# Mutating a minibinder against a Devosia insulae DUF1579 protein

The starting design is a helical minibinder of 82 residues, set against the loops and strands of a DUF1579 domain-containing protein from Devosia insulae. All structures and outcomes here are computed from models, and none is measured.

Target: MTDSTQPQAQQSPTPDPALARLADLVGTWTIKGRPLGADEDNIRGETTFAWLEGEQETSFFLTQDMEMDYDGQKIRSHELIGYDPKAGTFASLVFSNMAPDPWPYEWDVDGDDITISIHKAPMDATFTGKFAPDRQSFSGGWRPAPGADKAVNAPYDLVATRSG

Starting design: SILRELYEKLVKLVKSGKPAEEQREILKEYKKEMEKEYGSNPKLKQYFFLFKRYIYQFLAADPEEQEEVIRELRKVVEKAEQ

Co-folded model of the target and the binder:
């Protein structure tokens, strides 16, 4: 029996369950790394992932706030990562002190595997990484696409270790 | 300019015929010298960023790739001097 006294209400959007694939990132991580060509770690940083609204179930976005020292160059960035249902992956925008415009990235997190890419000229690069089984670290590296400018898309490796 | 100095340094290293490990050590010491002398100068910030990027490319490269690094750096230096 239809209740004609109920108002026809438009439902508010809710976060896509696929965002759960990003949950293992949540927290604070200490970054150590090096450019390819370096024989010691000279990249250090800290990054924090958090749900925009504090909880996964109410958040459309995971945030990342990062600071990093890349061989004496200070980098600070803020990123919002959201689900793209057409792609089945995540789209993000990064705002940093290194450029006046935001940079669009694509994330995929599938089990242990982390893939992040950008294909907006002059940036053409991919991060390929992996969580350790205990989820207390992840490691990987950035690599330019074939033919991409390596001064712009510098290759480097990192390990992120959970610190909180 | 510090990028021109780097270009000339890399050309000399390649022409020197020194073993690759010796070239790496010479270049690492050069990087330290340039950081000490110019690293705190805010007007050179963007140039010093590129300076370090070209050094790491050269250090990671095999000989054929090193020639590419030198060619690309030359283009950047010549454009900046126009």
């Amino acid at each position: 029996m239809t209740d004609s006294t109920q108002p026809q209400a438009q439902q508010s959007p809710t976060p896509d369950p696929a965002l759960a694939r990003l949950a293992d990132l949540v927290g604070t991580w200490t970054i150590k790394g090096r450019p390819l060509g370096a024989d010691e770690d000279n990249i250090r940083g800290e990054t924090t992932f958090a749900w925009l609204e504090g909880e996964q179930e109410t958040s459309f976005f995971l945030t990342q706030d990062m600071e990093m020292d890349y061989d004496g160059q200070k980098i600070r960035s803020h990123e919002l990562i959201g689900y793209d249902p057409k792609a089945g992956t995540f789209a993000s925008l990064v705002f940093s002190n290194m450029a006046p415009d935001p940079w669009p990235y694509e994330w995929d997190v599938d089990g242990d595997d982390i893939t992040i890419s950008i294909h907006k000229a002059p940036m053409d690069a991919t991060f390929t990484g992996k969580f350790a089984p205990d989820r207390q670290s992840f490691s990987g590296g950035w690599r330019p696409a074939p033919g991409a400018d390596k001064a712009v898309n510098a290759p480097y490796d990192l390990v992120a270790t959970r610190s909180g | 300019s510090i990028l021109r100095e780097l270009y000339e340094k890399l050309v000399k290293l390649v022409k020197s015929g020194k073993p690759a490990e010796e070239q790496r050590e010479i270049l690492k010491e050069y990087k330290k010298e340039m950081e000490k002398e110019y690293g705190s100068n805010p007007k050179l910030k963007q140039y010093f960023f590129l300076f370090k990027r070209y050094i790491y490319q050269f250090l990671a490269a095999d000989p054929e790739e090193q020639e590419e690094v030198i060619r690309e750096l030359r283009k950047v230096v010549e454009k900046a001097e126009q």

Binder helix 3 lies across the site. Its Y56 rests against target P35, A38 and D71 and hydrogen-bonds to target N42 and D71. Binder R53, Y54 and Q57 meet the target loop from K150 to A154, while binder F49 touches target Q73. On helix 2, K28 and K31 form salt bridges with target D39 and D71, respectively.

## Q57T and E67K

The binder bearing Q57T and E67K is predicted to outperform the starting design. On helix 3, Q57 only leans against target K150, whereas the shorter T57 also hydrogen-bonds to its backbone. Binder F49 and R53 now reach target Y70, and binder Y54 bonds to target D149. Position 67, on helix 4, makes no lasting contact either way. The added contacts may explain the gain, but neither mutation is tested alone. Both carry forward.

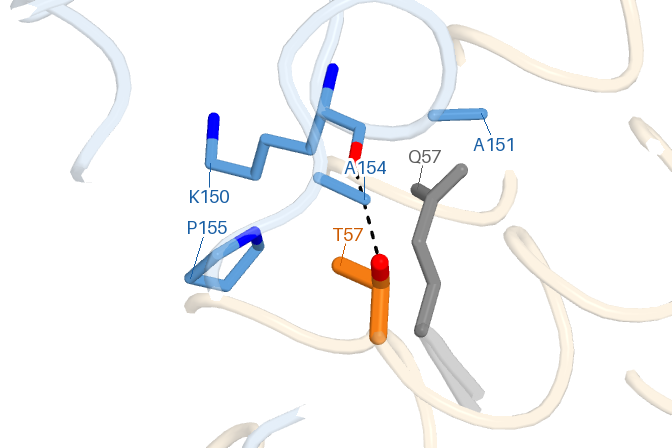
Q57T near target K150, A151, A154 and P155, with the old side chain gray, the new one orange and target residues blue. These views use one predicted model apiece and draw its polar contacts as dashes; the text goes by what most predictions agree on, which may be fewer bonds.

## F49L, L59I and E68P

With F49L, L59I and E68P, the binder is expected to bind far less strongly than the best design so far. The model cannot place it reliably, so only the old contacts offer clues. F49 lies against target Y70, Q73 and M98, L59 grazes target G37, and E68 pairs with target K150. Leucine offers less surface than an aromatic ring, and proline removes a charge and may distort helix 4. The variant is dropped.

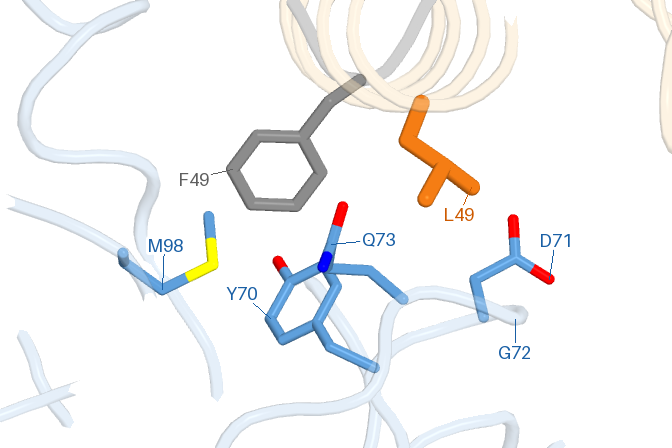
F49L beside target Y70, D71, G72, Q73 and M98.

## K36E, Q46N and E72Q

Given K36E, Q46N and E72Q, the binder engages the target more readily in the prediction. On helix 4, E72 forms a salt bridge with target K150 but also sits against the negative target D149. Neutral Q72 gives up both the bridge and the repulsion, and hydrogen-bonds to the backbone of target A148 and K150. Relief of that repulsion is a plausible benefit, since position 36 stays off the interface and N46 only brushes target M98. All three mutations carry forward.

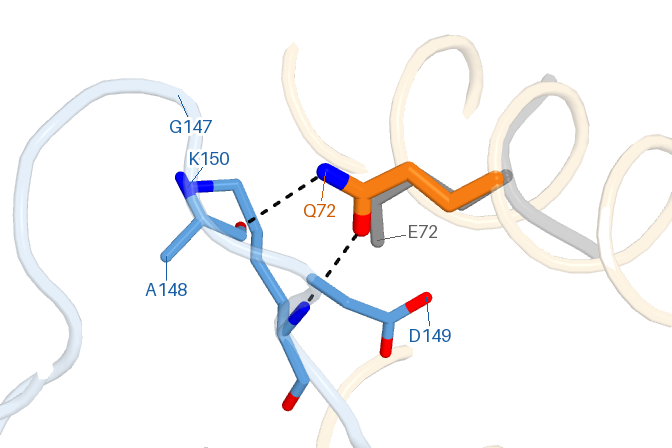
E72Q beside target G147, A148, D149 and K150.

## K28N and Q72A

For K28N and Q72A, the predicted binding outlook is about neutral. N28, on helix 2, loses the salt bridge to target D39, and A72 loses the backbone bonds to target A148 and K150. Either these contacts matter little or others compensate, such as a regained bond from binder R24 to the backbone of target G37. Alanine, like glutamine, puts no negative charge beside target D149. The best design so far stays.

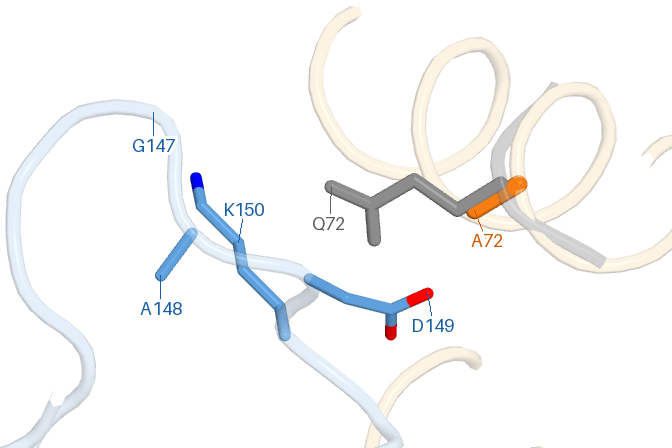
Q72A beside target G147, A148, D149 and K150.

## K45R, F49N and Y54R

Together, K45R, F49N and Y54R greatly impair predicted binding, leaving no dependable bound arrangement. Beforehand, K45 touches target Q73, F49 covers target Y70, Q73, I75 and M98, and Y54 meets target D149 and A151. Small, polar asparagine probably suits the largely nonpolar patch at position 49 poorly, and arginine removes a second ring from helix 3. None is kept.

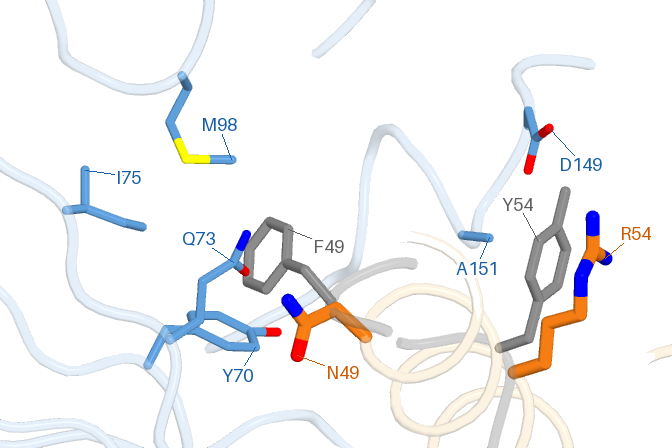
F49N and Y54R with target Y70, Q73, I75, M98, D149 and A151.

## R53P and Y54F

The binder bearing R53P and Y54F is predicted to fall far short of the best design so far. R53 hydrogen-bonds to the backbone of target A151 and V152 and lies along the same loop, whereas P53 touches only target Y70. Proline cannot donate those bonds and may bend helix 3. F54 still meets target A151 but lacks the hydroxyl that bonds to target D149. This pair cannot separate the two effects, and it is discarded.

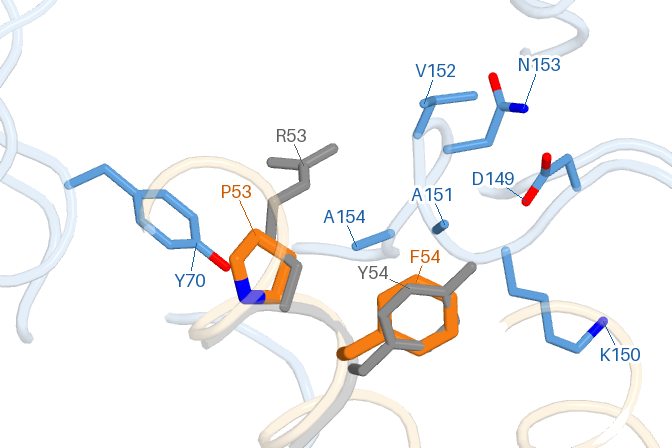
R53P and Y54F near target Y70 and the loop from D149 to A154.

## R24Q, K45R and F49Y

With R24Q, K45R and F49Y, the binder is expected to bind less strongly. Q24, on helix 2, loses the arginine's salt bridge to target D39. R45 trades contact with target Q73 for a bond to the backbone of target N97, while Y49 covers the same residues as phenylalanine. The lost bridge or the added hydroxyl could be costly, though the contacts do not settle which. The variant is set aside.

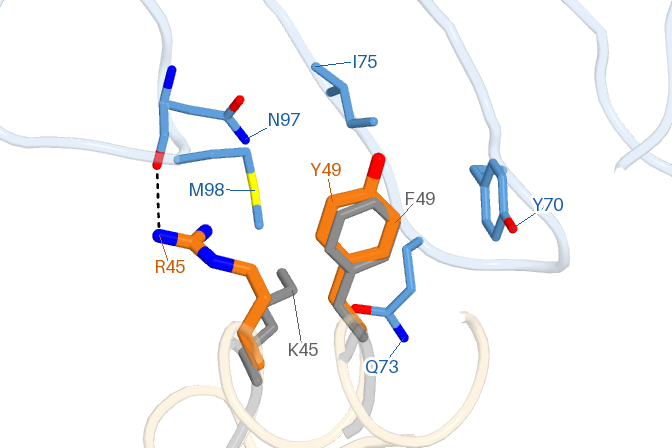
F49Y and K45R near target Y70, Q73, I75, N97 and M98.

## N46F and A60V

After N46F and A60V, the modelled binder takes to the target less readily. Neither larger side chain finds a new partner on the target: position 46 still skims M98, and position 60 still meets L36. Meanwhile, binder R24 loses target D39 and binder F49 loses target I75. The extra bulk may shift how helix 3 sits. Neither mutation is kept.

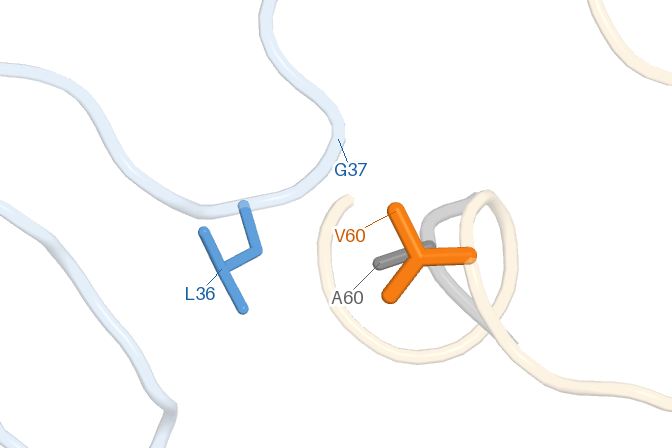
A60V beside target L36 and G37.

## E35K, K45N and Y54E

For E35K, K45N and Y54E, the predicted outlook is strongly negative, and the model finds no convincing complex. E35K should remove a repulsion with target D71, while K45N shortens a side chain touching target Q73. Y54E replaces a ring against target A151 with a negative charge near target D149. That repulsion is a plausible cause, though it is not isolated. The best design so far stands.

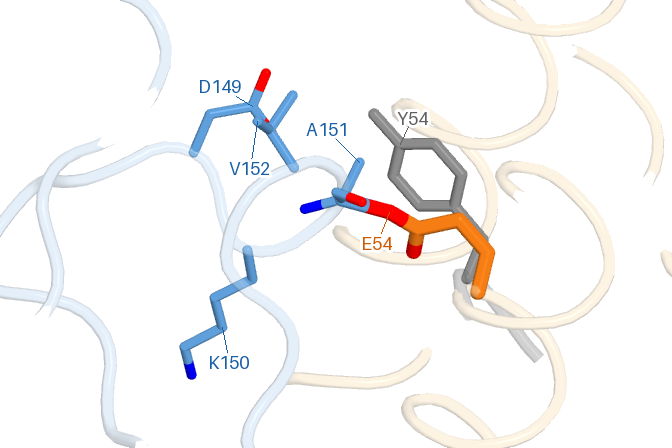
Y54E beside target D149, K150, A151 and V152.

## K31F, K52L and R53K

The combination of K31F, K52L and R53K sharply weakens predicted binding, and the binder's placement becomes uncertain. K31 forms a salt bridge with target D71 and K52 bonds to its backbone, which the hydrophobic replacements cannot do. Lysine keeps the charge at position 53 but lacks arginine's broad guanidinium group, which suits bonding to the backbone of target A151 and V152. The variant is dropped.

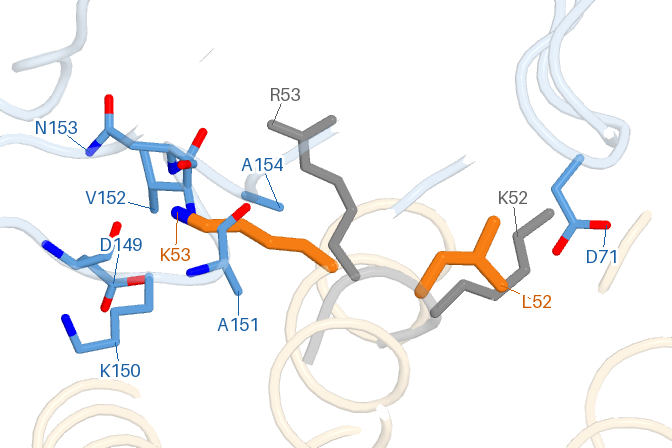
R53K and K52L, with the variant laid onto the earlier design's pose, near target D71 and D149 to A154.

## T57M and Q72E

The binder bearing T57M and Q72E is predicted to do far worse than the best design so far. M57 touches target K150 and A151 but loses the bond to the K150 backbone. E72 makes no lasting contact, perhaps because target D149 repels it. Farther away, binder F49 loses target I75 and M98, suggesting a wider shift. Both mutations are discarded.

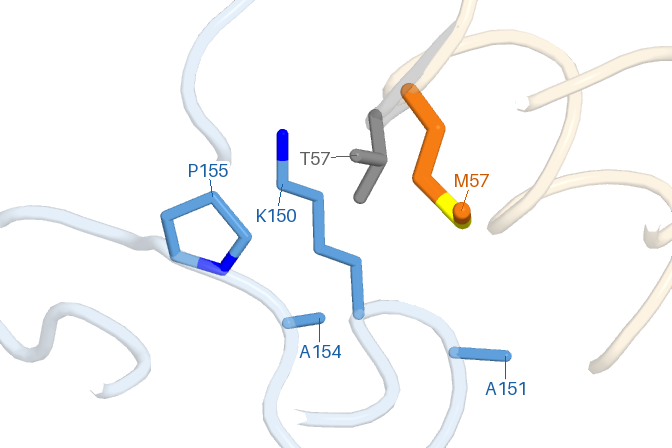
T57M beside target K150, A151, A154 and P155.

## K28E, Y56F and E68D

With K28E, Y56F and E68D, the binder is expected to hold the target less strongly. F56 stays against target P35 and A38, but without a hydroxyl it loses the bonds to target N42 and D71. E28 turns the salt-bridge partner of target D39 into a like charge, and D68 loses a faint contact with target K150. Binder R24 and K31 also lose their bridges, so the cost may be shared. None carries forward.

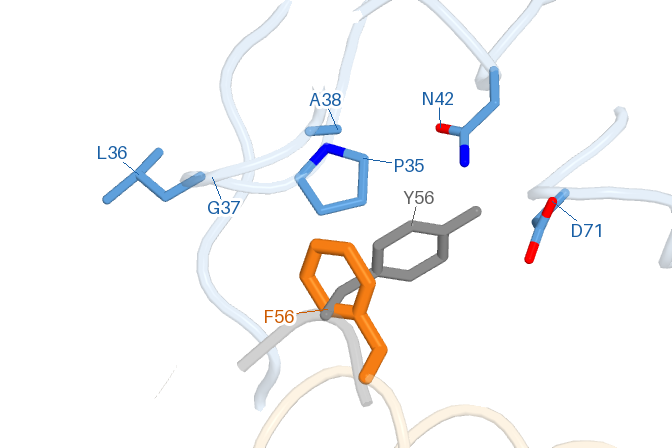
Y56F among target P35, L36, G37, A38, N42 and D71.

## Y54F, T57Q and K79R

With Y54F, T57Q and K79R in place, the binder is predicted to engage the target more readily. F54 gives up the bond to target D149 and lies against target K150 and A151. The restored Q57 now keeps the K150 backbone bond and also reaches target A154 and P155, which it does not do in the starting design. Binder K52 takes over the salt bridge to target D71 from binder K31, while position 79 stays clear.

Broader coverage of the loop may explain the gain. Y54F is evidently tolerated here, which points to R53P as the main problem in their earlier pairing. All three mutations carry forward.

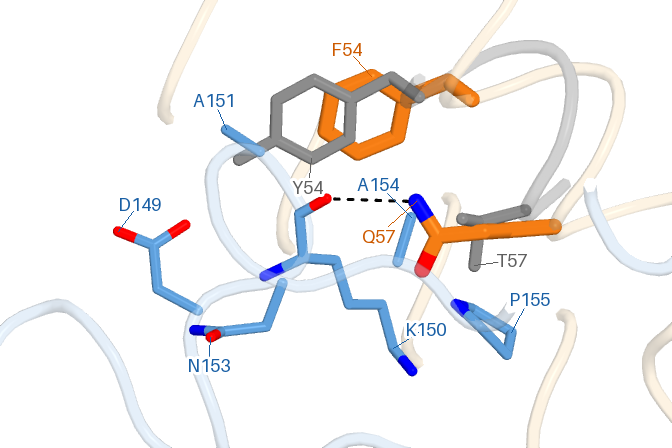
T57Q and Y54F with target D149, K150, A151, N153, A154 and P155.

## R53M and Y56E

For R53M and Y56E, the predicted outlook is very poor, with no reliable docking. Methionine cannot reproduce the bonds from R53 to the backbone of target A151 and V152. Glutamate removes the ring that meets target P35 and A38 and brings negative charge near target D71. Either change could unseat helix 3, and neither is kept.

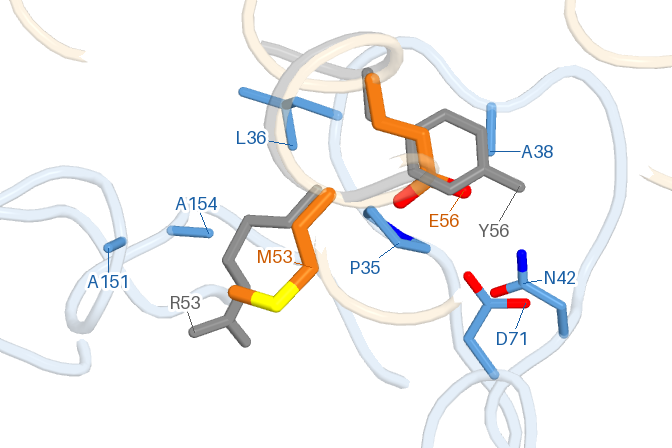
R53M and Y56E, with the variant laid onto the earlier design's pose, near target P35, L36, A38, N42, D71, A151 and A154.

## I26V, K28R and E37K

Together, I26V, K28R and E37K leave predicted binding about where it is. Positions 26 and 37 on helix 2 have no lasting target contact before or after. R28 only grazes target D39, where lysine forms a salt bridge. As with K28N, that bridge seems dispensable. The best design so far is unchanged.

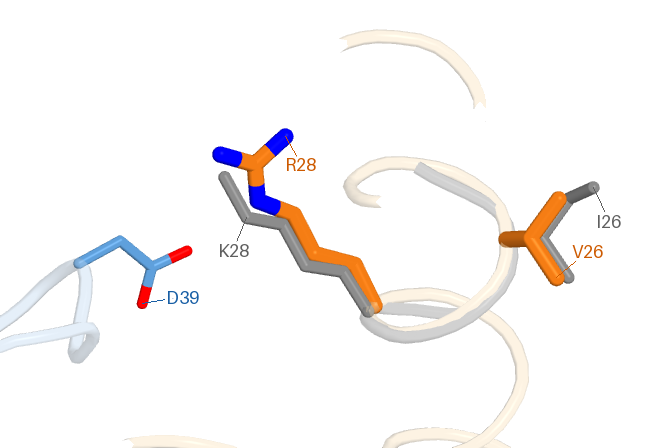
K28R and I26V, shown with target D39.

## N46H and E65H

The binder bearing N46H and E65H is predicted to perform far below the best design so far, and the model cannot seat it with confidence. N46 only brushes target Q73, whereas E65, on helix 4, forms a salt bridge with target K150. Histidine is mostly neutral and cannot replace that charge. This may explain the loss, although a ring at position 46 could contribute too. The variant is dropped.

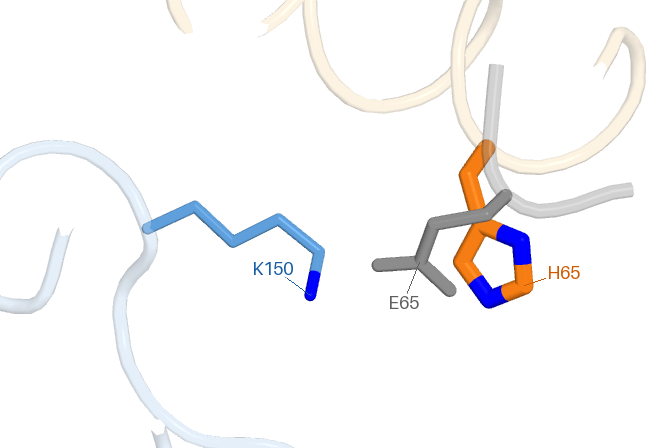
E65H beside target K150.

## The final design

The best design overall is the variant made with Y54F, T57Q and K79R. It is predicted to bind far better than the start, with a confidently modelled interface. Its net mutations are K36E, Q46N, Y54F, E67K, E72Q and K79R, with position 57 back at glutamine.

Final design: SILRELYEKLVKLVKSGKPAEEQREILKEYKKEMEEEYGSNPKLKNYFFLFKRFIYQFLAADPEEQKEVIRQLRKVVERAEQ

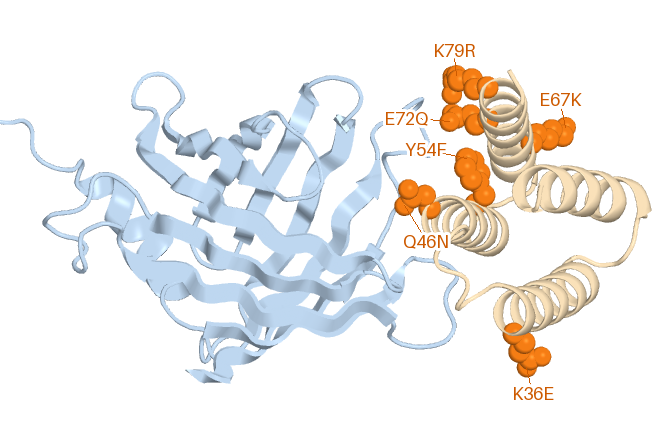
The whole final complex, with the target pale blue, the binder pale orange and side chains that differ from the start as orange spheres.

## What this target wants from a binder

Every variant changes several residues, so preferences at single positions are inferences. The predictions favor an interface carried by binder helix 3. They favor arginine at 53 to bond to the backbone of target A151 and V152, and tyrosine at 56 to cover target P35 and A38 and bond to N42. Position 49 suits phenylalanine against target Y70 and Q73, position 52 lysine beside target D71, and position 60 a small residue against target L36.

Around target K150, the predictions favor an aromatic ring at binder position 54, glutamine or threonine at 57 for the backbone bond, glutamate at 65 and a neutral residue at 72. The salt bridge from position 28 appears optional.

They disfavor prolines within helices 3 and 4, loss of the rings at 49, 54 and 56, added bulk at 46 and 60, and acidic side chains facing target D71 or D149.